The site on this target, an acylneuraminate cytidylyltransferase family protein from Flavobacteriaceae, posed a problem of mixed chemistry. A helix offered methionine, isoleucine and leucine side chains for burial, but acids and lysines lay among them, and an acidic loop ran alongside. A binder had to cover the nonpolar surface without stranding those charges away from water.

Target sequence: MKILGIIPARGGSKGVPGKNVRQFDGKPLLAYAVEAARESSKISKLVVNTEDKEISEVAKNLKCEVIHRNHEMAADNSPVIDAVLQTLNFLKENNNEEYDAVLLLQPTAPLRTGSDIDAAVKLLKSNPEKDAVISMAKVEDHHPARMYSIKEESLICQMPEYETRNRQELPELYIRNGCIYLVRTSVLKKEKTLIPPKKLAYIMESKWSVNVDTEMDAILLNELLKKWKKQKR

Starting binder: SEERRLWREVERRHGRLRIAYDEYLRAARRLRRAQRAGDPERERRARRRYDRARREMMREYSRFMRAVRRFVDYD

Here is the predicted structure of the unmutated complex.
């Protein structure tokens, strides 16, 4: 299986300015995705997709190939799938390179390893009828059974059967943690999505499932890295 | 397990701190706009909101950091 690793990294961020190049334990945030990819033996090629000059220079200092995207594809509302498809097209047209699957490694979910990537690849290879493997974390707090929508000031329970159930009676639910999206290229091109219907879960621990979207996430990541370093490998 | 309990407390405090920090930032923006507008009553209201938001954010930050240290130090 020939796998293209893509690290999508835009320069604009409202929550944490310059987050992809901001230092965490002496390394730019982007470096954690590059490091995880390089710990894996399953990735055929790794690229950073960005429009930003500073991110490009950091990626070059990390010896990682950069695929340029225009600024229009870096807007806050631009779907990441567009960057993935542009990367695939660029590599096909300019290098005559094709891949069986794409591994998306979001730099904002830094706490994953090469072993996590290898396990996701093995899972997809063992299930040829499935389209994707997506990393998931078990919901620990903020369970959907405790969630309500509001319509005209009225509360509408999202899971009525479980509304008054205690915690141990609630179903186990999982949320995408952002660490791994592994999707067959044919499905990406046909369905134009990173979340196709026939998908498998790779389960990861919630304590490592931090996503850096706000300064409070950044503070949490800095503290978690103290424990992560001790337990990694 | 005790580790899972400690982690759940970190998640809870992180969520509370995020809300408090967002309110602090909104209050700060409102205060700056009120100062530029030169409206003393608007500025006094914005100052009170800012001071409350800052105090709440600092309290939640202390609670968050305490929860995080307990989790990180747990063997």
């Amino acid at each position: 299986m020939k796998i293209l690793g893509i690290i999508p990294a835009r320069g604009g961020s409202k929550g944490v300015p310059g987050k992809n190049v901001r230092q965490f334990d002496g390394k730019p945030l982007l470096a954690y995705a590059v490091e995880a990819a390089r710990e894996s033996s399953k990735i055929s090629k790794l690229v950073v997709n960005t429009e930003d000059k500073e991110i490009s220079e950091v990626a070059k200092n990390l010896k990682c190939e950069v695929i340029h995207r225009n600024h229009e594809m870096a807007a806050d509302n631009s779907p990441v799938i567009d960057a993935v498809l542009q990367t695939l097209n660029f590599l096909k047209e300019n290098n005559n390179e094709e891949y069986d699957a794409v591994l998306l490694l979001q730099p904002t979910a830094p706490l994953r390893t090469g072993s996590d990537i290898d396990a996701a690849v093995k899972l997809l290879k063992s299930n040829p009828e499935k389209d994707a493997v997506i990393s998931m974390a078990k919901v620990e707090d903020h369970h959907p059974a405790r969630m309500y929508s509001i319509k005209e000031e009225s509360l509408i329970c999202q899971m009525p059967e479980y509304e008054t159930r205690n915690r141990q009676e609630l179903p186990e639910l999982y949320i995408r943690n952002g660490c791994i999206y592994l999707v067959r290229t044919s499905v990406l091109k046909k369905e134009k999505t990173l979340i196709p219907p026939k998908k498998l879960a790779y389960i990861m621990e919630s304590k490592w499932s931090v996503n850096v979207d706000t300064e409070m996430d950044a503070i949490l990541l800095n503290e978690l890295l103290k424990k992560w370093k001790k337990q990694k490998r | 397990s005790e580790e899972r309990r400690l982690w759940r407390e970190v998640e809870r405090r992180h969520g509370r701190l995020r809300i408090a920090y967002d309110e602090y930032l909104r209050a700060a923006r409102r205060l700056r706009r009120a100062q530029r507008a030169g409206d003393p009553e608007r500025e006094r209201r914005a100052r009170r909101r800012y001071d409350r938001a800052r105090r709440e954010m600092m309290r939640e930050y202390s609670r968050f950091m305490r929860a995080v240290r307990r989790f990180v130090d747990y063997d």

The starting design was a 75-residue minibinder that presented two helices to the site. All structures and outcomes described here were computed, and none was measured.

The first candidate carried H14D, in the binder's first helix. His14 had lain against the target's Met216, Asp217 and Leu220, hydrogen bonding to the first two. With this substitution, the binder was predicted to bind about as well as before, and the starting design was retained. Asp14 found no lasting partner, but the binder's Arg18 formed a salt bridge with Asp217, which may have offset the loss.

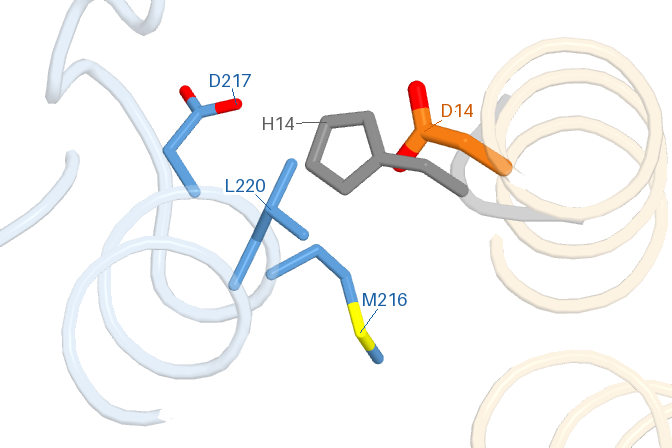
H14D near the target's Met216, Asp217 and Leu220, with the old side chain in gray, the new one in orange and target residues in blue. Only one of the repeated predictions is pictured each time, with dashes for its possible hydrogen bonds; the text counts only contacts that most of the models share.

R69H changed an arginine in the second helix that had made no steady contact with the target. The modelled complex was more stable, and this candidate became the best design so far. His69 hydrogen bonded to the target's Glu223, and the binder's Val72 settled against the same residue, although His14 lost some contacts. The shorter, less flexible histidine probably held a donor near the carboxylate more reliably than arginine had.

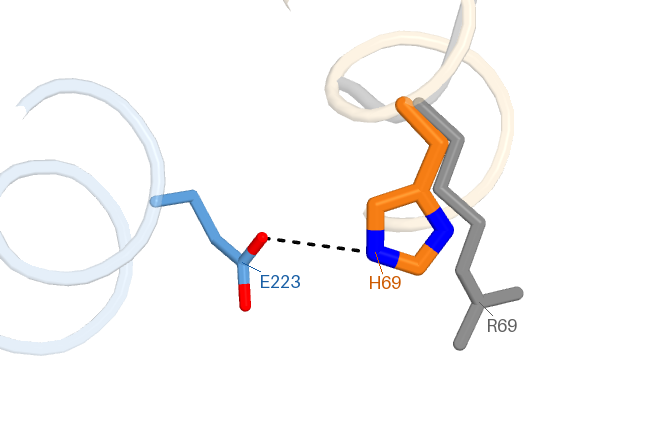
R69H beside the target's Glu223.

The next candidate combined E11N and M65F. The binder's Glu11 had hydrogen bonded to the backbone of Asp141 in the target's acidic loop, while Met65 had rested on Ile219 and Glu223 in the target helix. Against the best design so far, the predicted hold was far looser, and the pair was dropped. Asn11 still hydrogen bonded to Asp141, though no longer to its backbone, and Phe65 kept methionine's partners. Either a shortened reach at position 11 or a rigid ring at 65 could have been responsible.

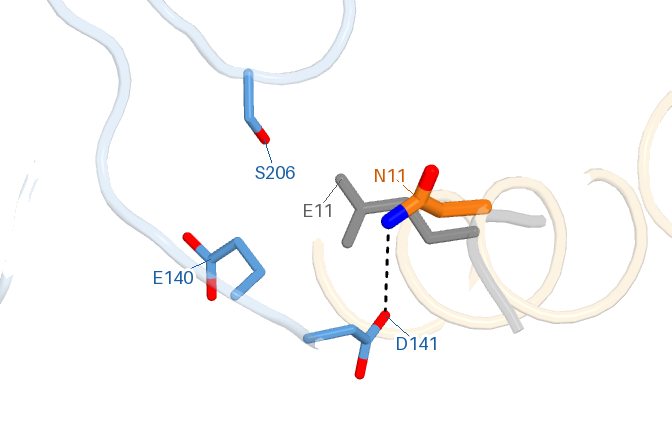
E11N with the target's Glu140, Asp141 and Ser206.

E9A and F64M came together. The binder's Glu9 had had no steady target partner, and Phe64 had leaned on the target's Leu220. Given both, the binder was expected to bind better, and both were carried forward. Ala9 stayed clear of the target, and Met64 only grazed Ile219 and Leu220. Elsewhere, the binder's His14 regained Leu220 and Arg18 paired with Asp217. A flexible methionine may have let the helices seat more comfortably, or alanine may have steadied the first helix, but the two effects were not separated.

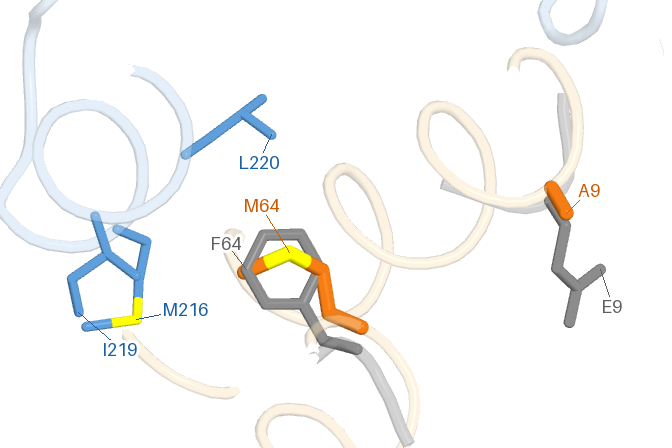
F64M and E9A, with the target's Met216, Ile219 and Leu220.

Another candidate paired R12K with M65I. The binder's Arg12 had formed a salt bridge with the target's Asp141, and Met65 had lain against Glu223. The complex was predicted to be less stable, so neither was kept. Lys12 made no lasting contact, Ile65 merely brushed Ile219 and Glu223, and the binder's Glu11 lost its backbone hydrogen bond. Both new side chains were shorter than the old ones, so lost reach was a plausible cause at either position.

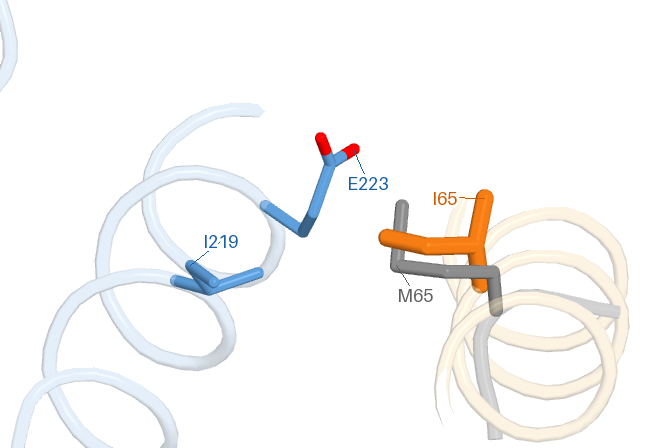
M65I beside the target's Ile219 and Glu223.

L17F and Y21R altered successive turns of the first helix. Leu17 had touched the target's Met216, and Tyr21 had covered Thr214, Glu215 and Met216. This variant's computed grip was much weaker than that of the best design so far, and it was set aside. Phe17 still met Met216, but Arg21 kept only a glancing contact with Thr214, and the binder's Arg18 lost its salt bridge to Asp217. Removing the tyrosine's flat cover probably hurt, although the bulkier residue at 17 may also have displaced its neighbours.

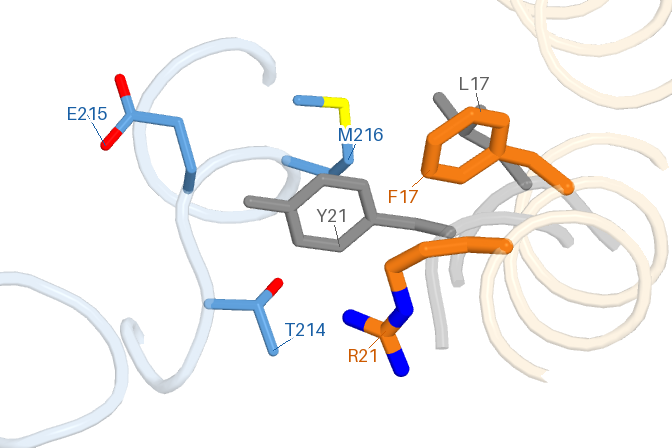
Y21R and L17F with the target's Thr214, Glu215 and Met216.

E23L was tried with Y61K. The binder's Glu23 had made no steady target contact, while Tyr61, in the second helix, had rested against the target's Ile219. The binder was predicted to bind better with this pair, and it became the best design so far. Leu23 remained off the interface, and Lys61 kept the Ile219 contact, presumably through its hydrocarbon stem. The binder's Met64 and Val68 now both lay against Leu220. A slimmer residue at 61 may have allowed that closer fit, though a helix-stabilizing contribution from Leu23 could not be excluded.

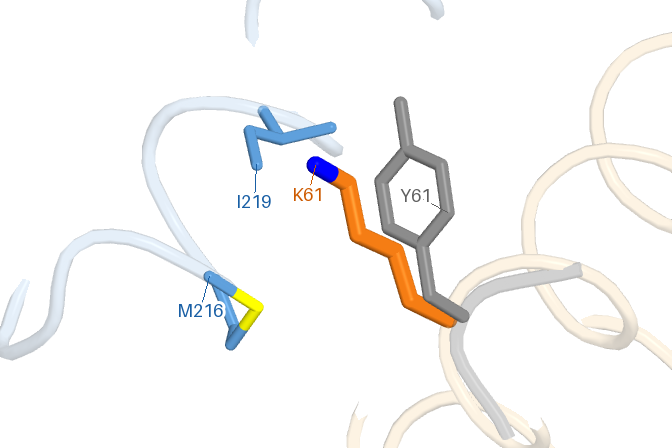
Y61K near the target's Met216 and Ile219.

R4E reversed a charge near the binder's amino terminus, where Arg4 had paired with the target's Glu140 while sitting close to the like-charged Lys138. The modelled complex was about as stable as before, and the substitution was not adopted. Glu4 engaged neither residue, and the binder's Glu11 lost its backbone hydrogen bond to Asp141. Arginine's attraction and repulsion may have roughly cancelled, leaving little to lose.

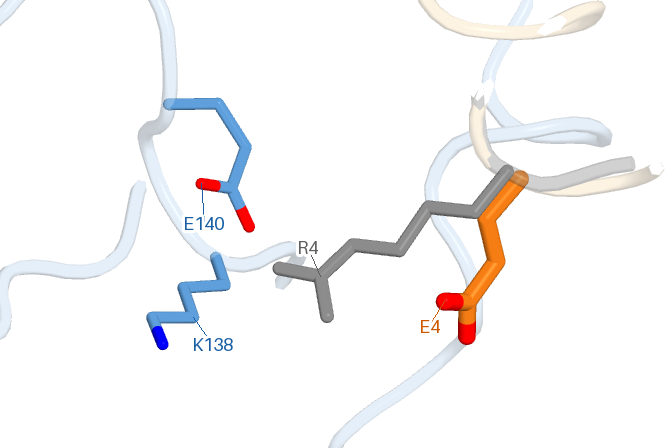
R4E with the target's Lys138 and Glu140.

E3D shortened the neighbouring acid, which had formed salt bridges with the target's Lys207 and Lys227. The predicted hold was neither firmer nor looser, so Glu3 stayed. Asp3 kept both bridges, probably because the flexible lysines could adjust to it. The binder's Glu11 and Arg12 slipped away from Asp141 at no apparent cost.

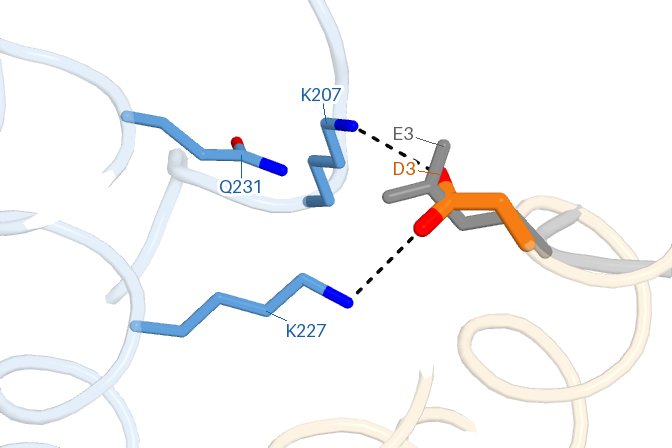
E3D with the target's Lys207, Lys227 and Gln231.

W7D and L17V were both in the first helix. Trp7 had hydrogen bonded to the target's Ser206 and nestled against Ser206, Lys207 and Leu224, while Leu17 had touched Met216. With these substitutions, the binder was expected to bind far worse, and they were discarded. The candidate could not be placed reliably on the target, so no new contacts could be assigned. Exchanging a broad indole for a small acid was the likelier cause, but valine also shortened the reach toward Met216 and is a poorer helix former than leucine.

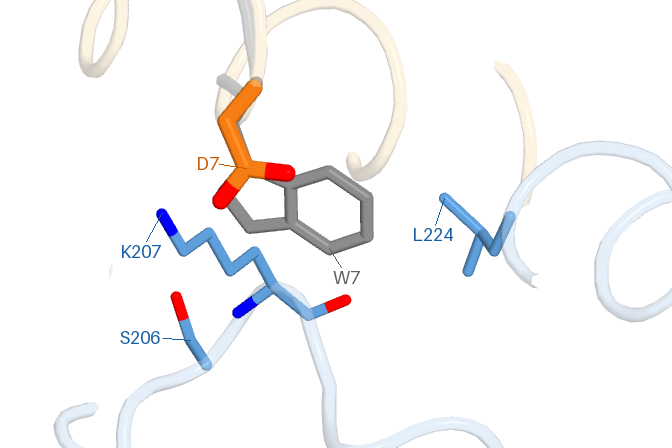
W7D, overlaid on the earlier design's pose, with the target's Ser206, Lys207 and Leu224.

E11Q and V68M changed one residue in each helix. Glu11 had touched the target's Asp141 and hydrogen bonded to its backbone, and Val68 had sat against Leu220 and Glu223. The computed complex was much less stable, and the best design so far stood. Gln11 only skimmed Glu140, Asp141 and Ser206. Met68 extended to Leu224, but the binder lost the contact of Met64 with Leu220 and the hydrogen bond from His69 to Glu223. The longer side chain may have wedged the second helix out of position, with the change at 11 possibly adding to the cost.

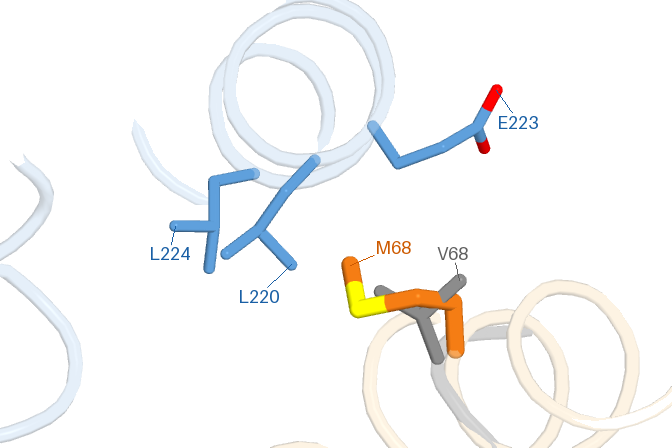
V68M against the target's Leu220, Glu223 and Leu224.

R8Y was combined with K61R. The binder's Arg8 had made only light contact with the target's Glu140 and Arg167, and Lys61 had lain along Ile219. The predicted grip matched that of the best design so far, and neither substitution was kept. Tyr8 rested against Glu140 and hydrogen bonded to it, while Arg61 preserved the Ile219 contact. The binder's Glu11 and Arg12 let go of Asp141, so one attachment to the loop seemed to have replaced another.

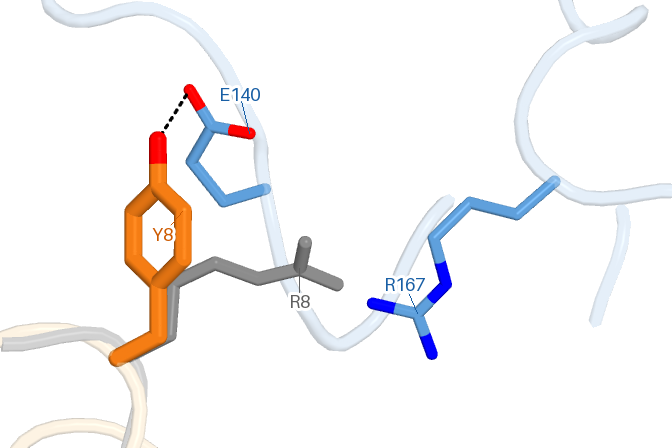
R8Y near the target's Glu140 and Arg167.

V68I added a single carbon to the binder valine that sat against the target's Leu220 and Glu223. This candidate was predicted to bind far worse and was not carried forward. Ile68 touched the same residues, so its own contacts did not explain the drop. On the other helix, however, Arg18 lost its salt bridges to the target's Asp213 and Asp217. As with methionine, extra bulk here may have shifted the whole binder, and this time no second substitution clouded the result.

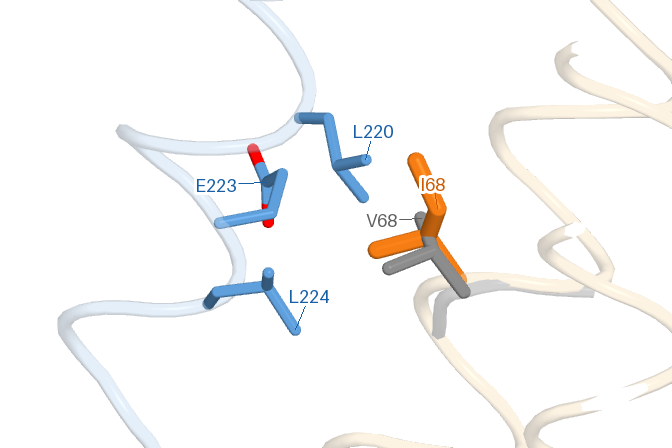
V68I against the target's Leu220, Glu223 and Leu224.

E3D returned alongside R4Q. The binder's Glu3 had bridged the target's Lys207 and Lys227, and Arg4 had paired with Glu140 near Lys138. The modelled stability was essentially unchanged, and the original residues stayed. Asp3 again kept its salt bridges, while Gln4 had no steady partner. Together with R4E, this suggested that position 4 contributed little overall.

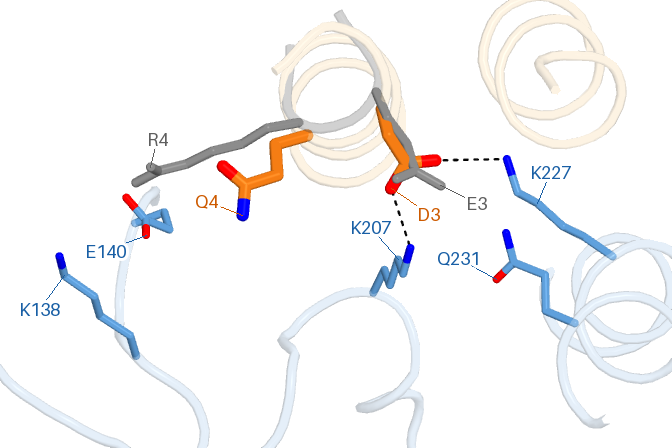
E3D and R4Q with the target's Lys138, Glu140, Lys207, Lys227 and Gln231.

E11L put a nonpolar side chain in place of the binder glutamate that had touched the target's Asp141 and hydrogen bonded to its backbone. The predicted hold was looser, and Glu11 was retained. Leu11 still touched Asp141 but could not make that bond, and the binder lost Arg18's bridge to Asp213 and Met64's contact with Leu220. A hydrocarbon probably suited this polar loop poorly. The missing hydrogen bond was unlikely to be the whole explanation, since other candidates had lost it without penalty.

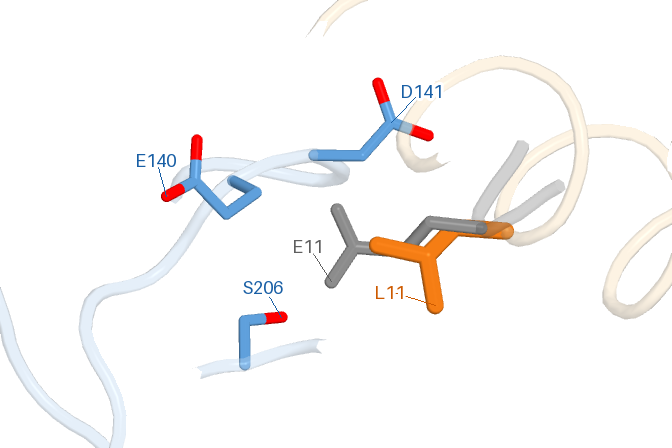
E11L with the target's Glu140, Asp141 and Ser206.

The best design overall carried E9A, E23L, Y61K, F64M and R69H. It was predicted to bind far better than the start, with a confidently modelled interface.

Final binder: SEERRLWRAVERRHGRLRIAYDLYLRAARRLRRAQRAGDPERERRARRRYDRARREMMREKSRMMRAVHRFVDYD

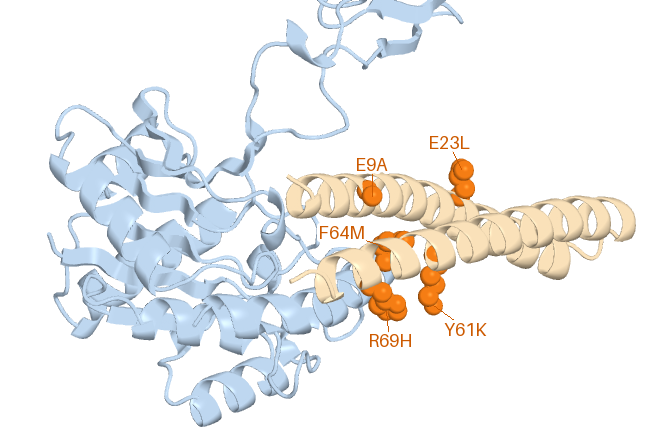
The final complex, with the target in pale blue, the binder in pale orange and the side chains that differ from the start as orange spheres.

The predictions favored close coverage of the target's Met216, Ile219, Leu220 and Leu224. On the binder's first helix, that meant a large aromatic at 7, leucine at 17 and tyrosine at 21, although these were only changed in paired substitutions. On the second, it meant a small valine at 68 and flexible side chains at 61, 64 and 65, again on evidence from pairs at those three positions. Phe71 lay against Lys207, Leu224 and Lys227 but was never varied.

Around that core, the predictions favored histidine at binder position 69 for the target's Glu223 and glutamate at 11 beside the acidic loop. The binder's Arg18 paired with Asp213 and Asp217, and either acid at 3 served Lys207 and Lys227. Positions 4, 8 and 14 appeared more tolerant. The clearest thing to avoid was added bulk at 68, followed by replacing Glu11 or stripping the aromatic cover from 7 and 21.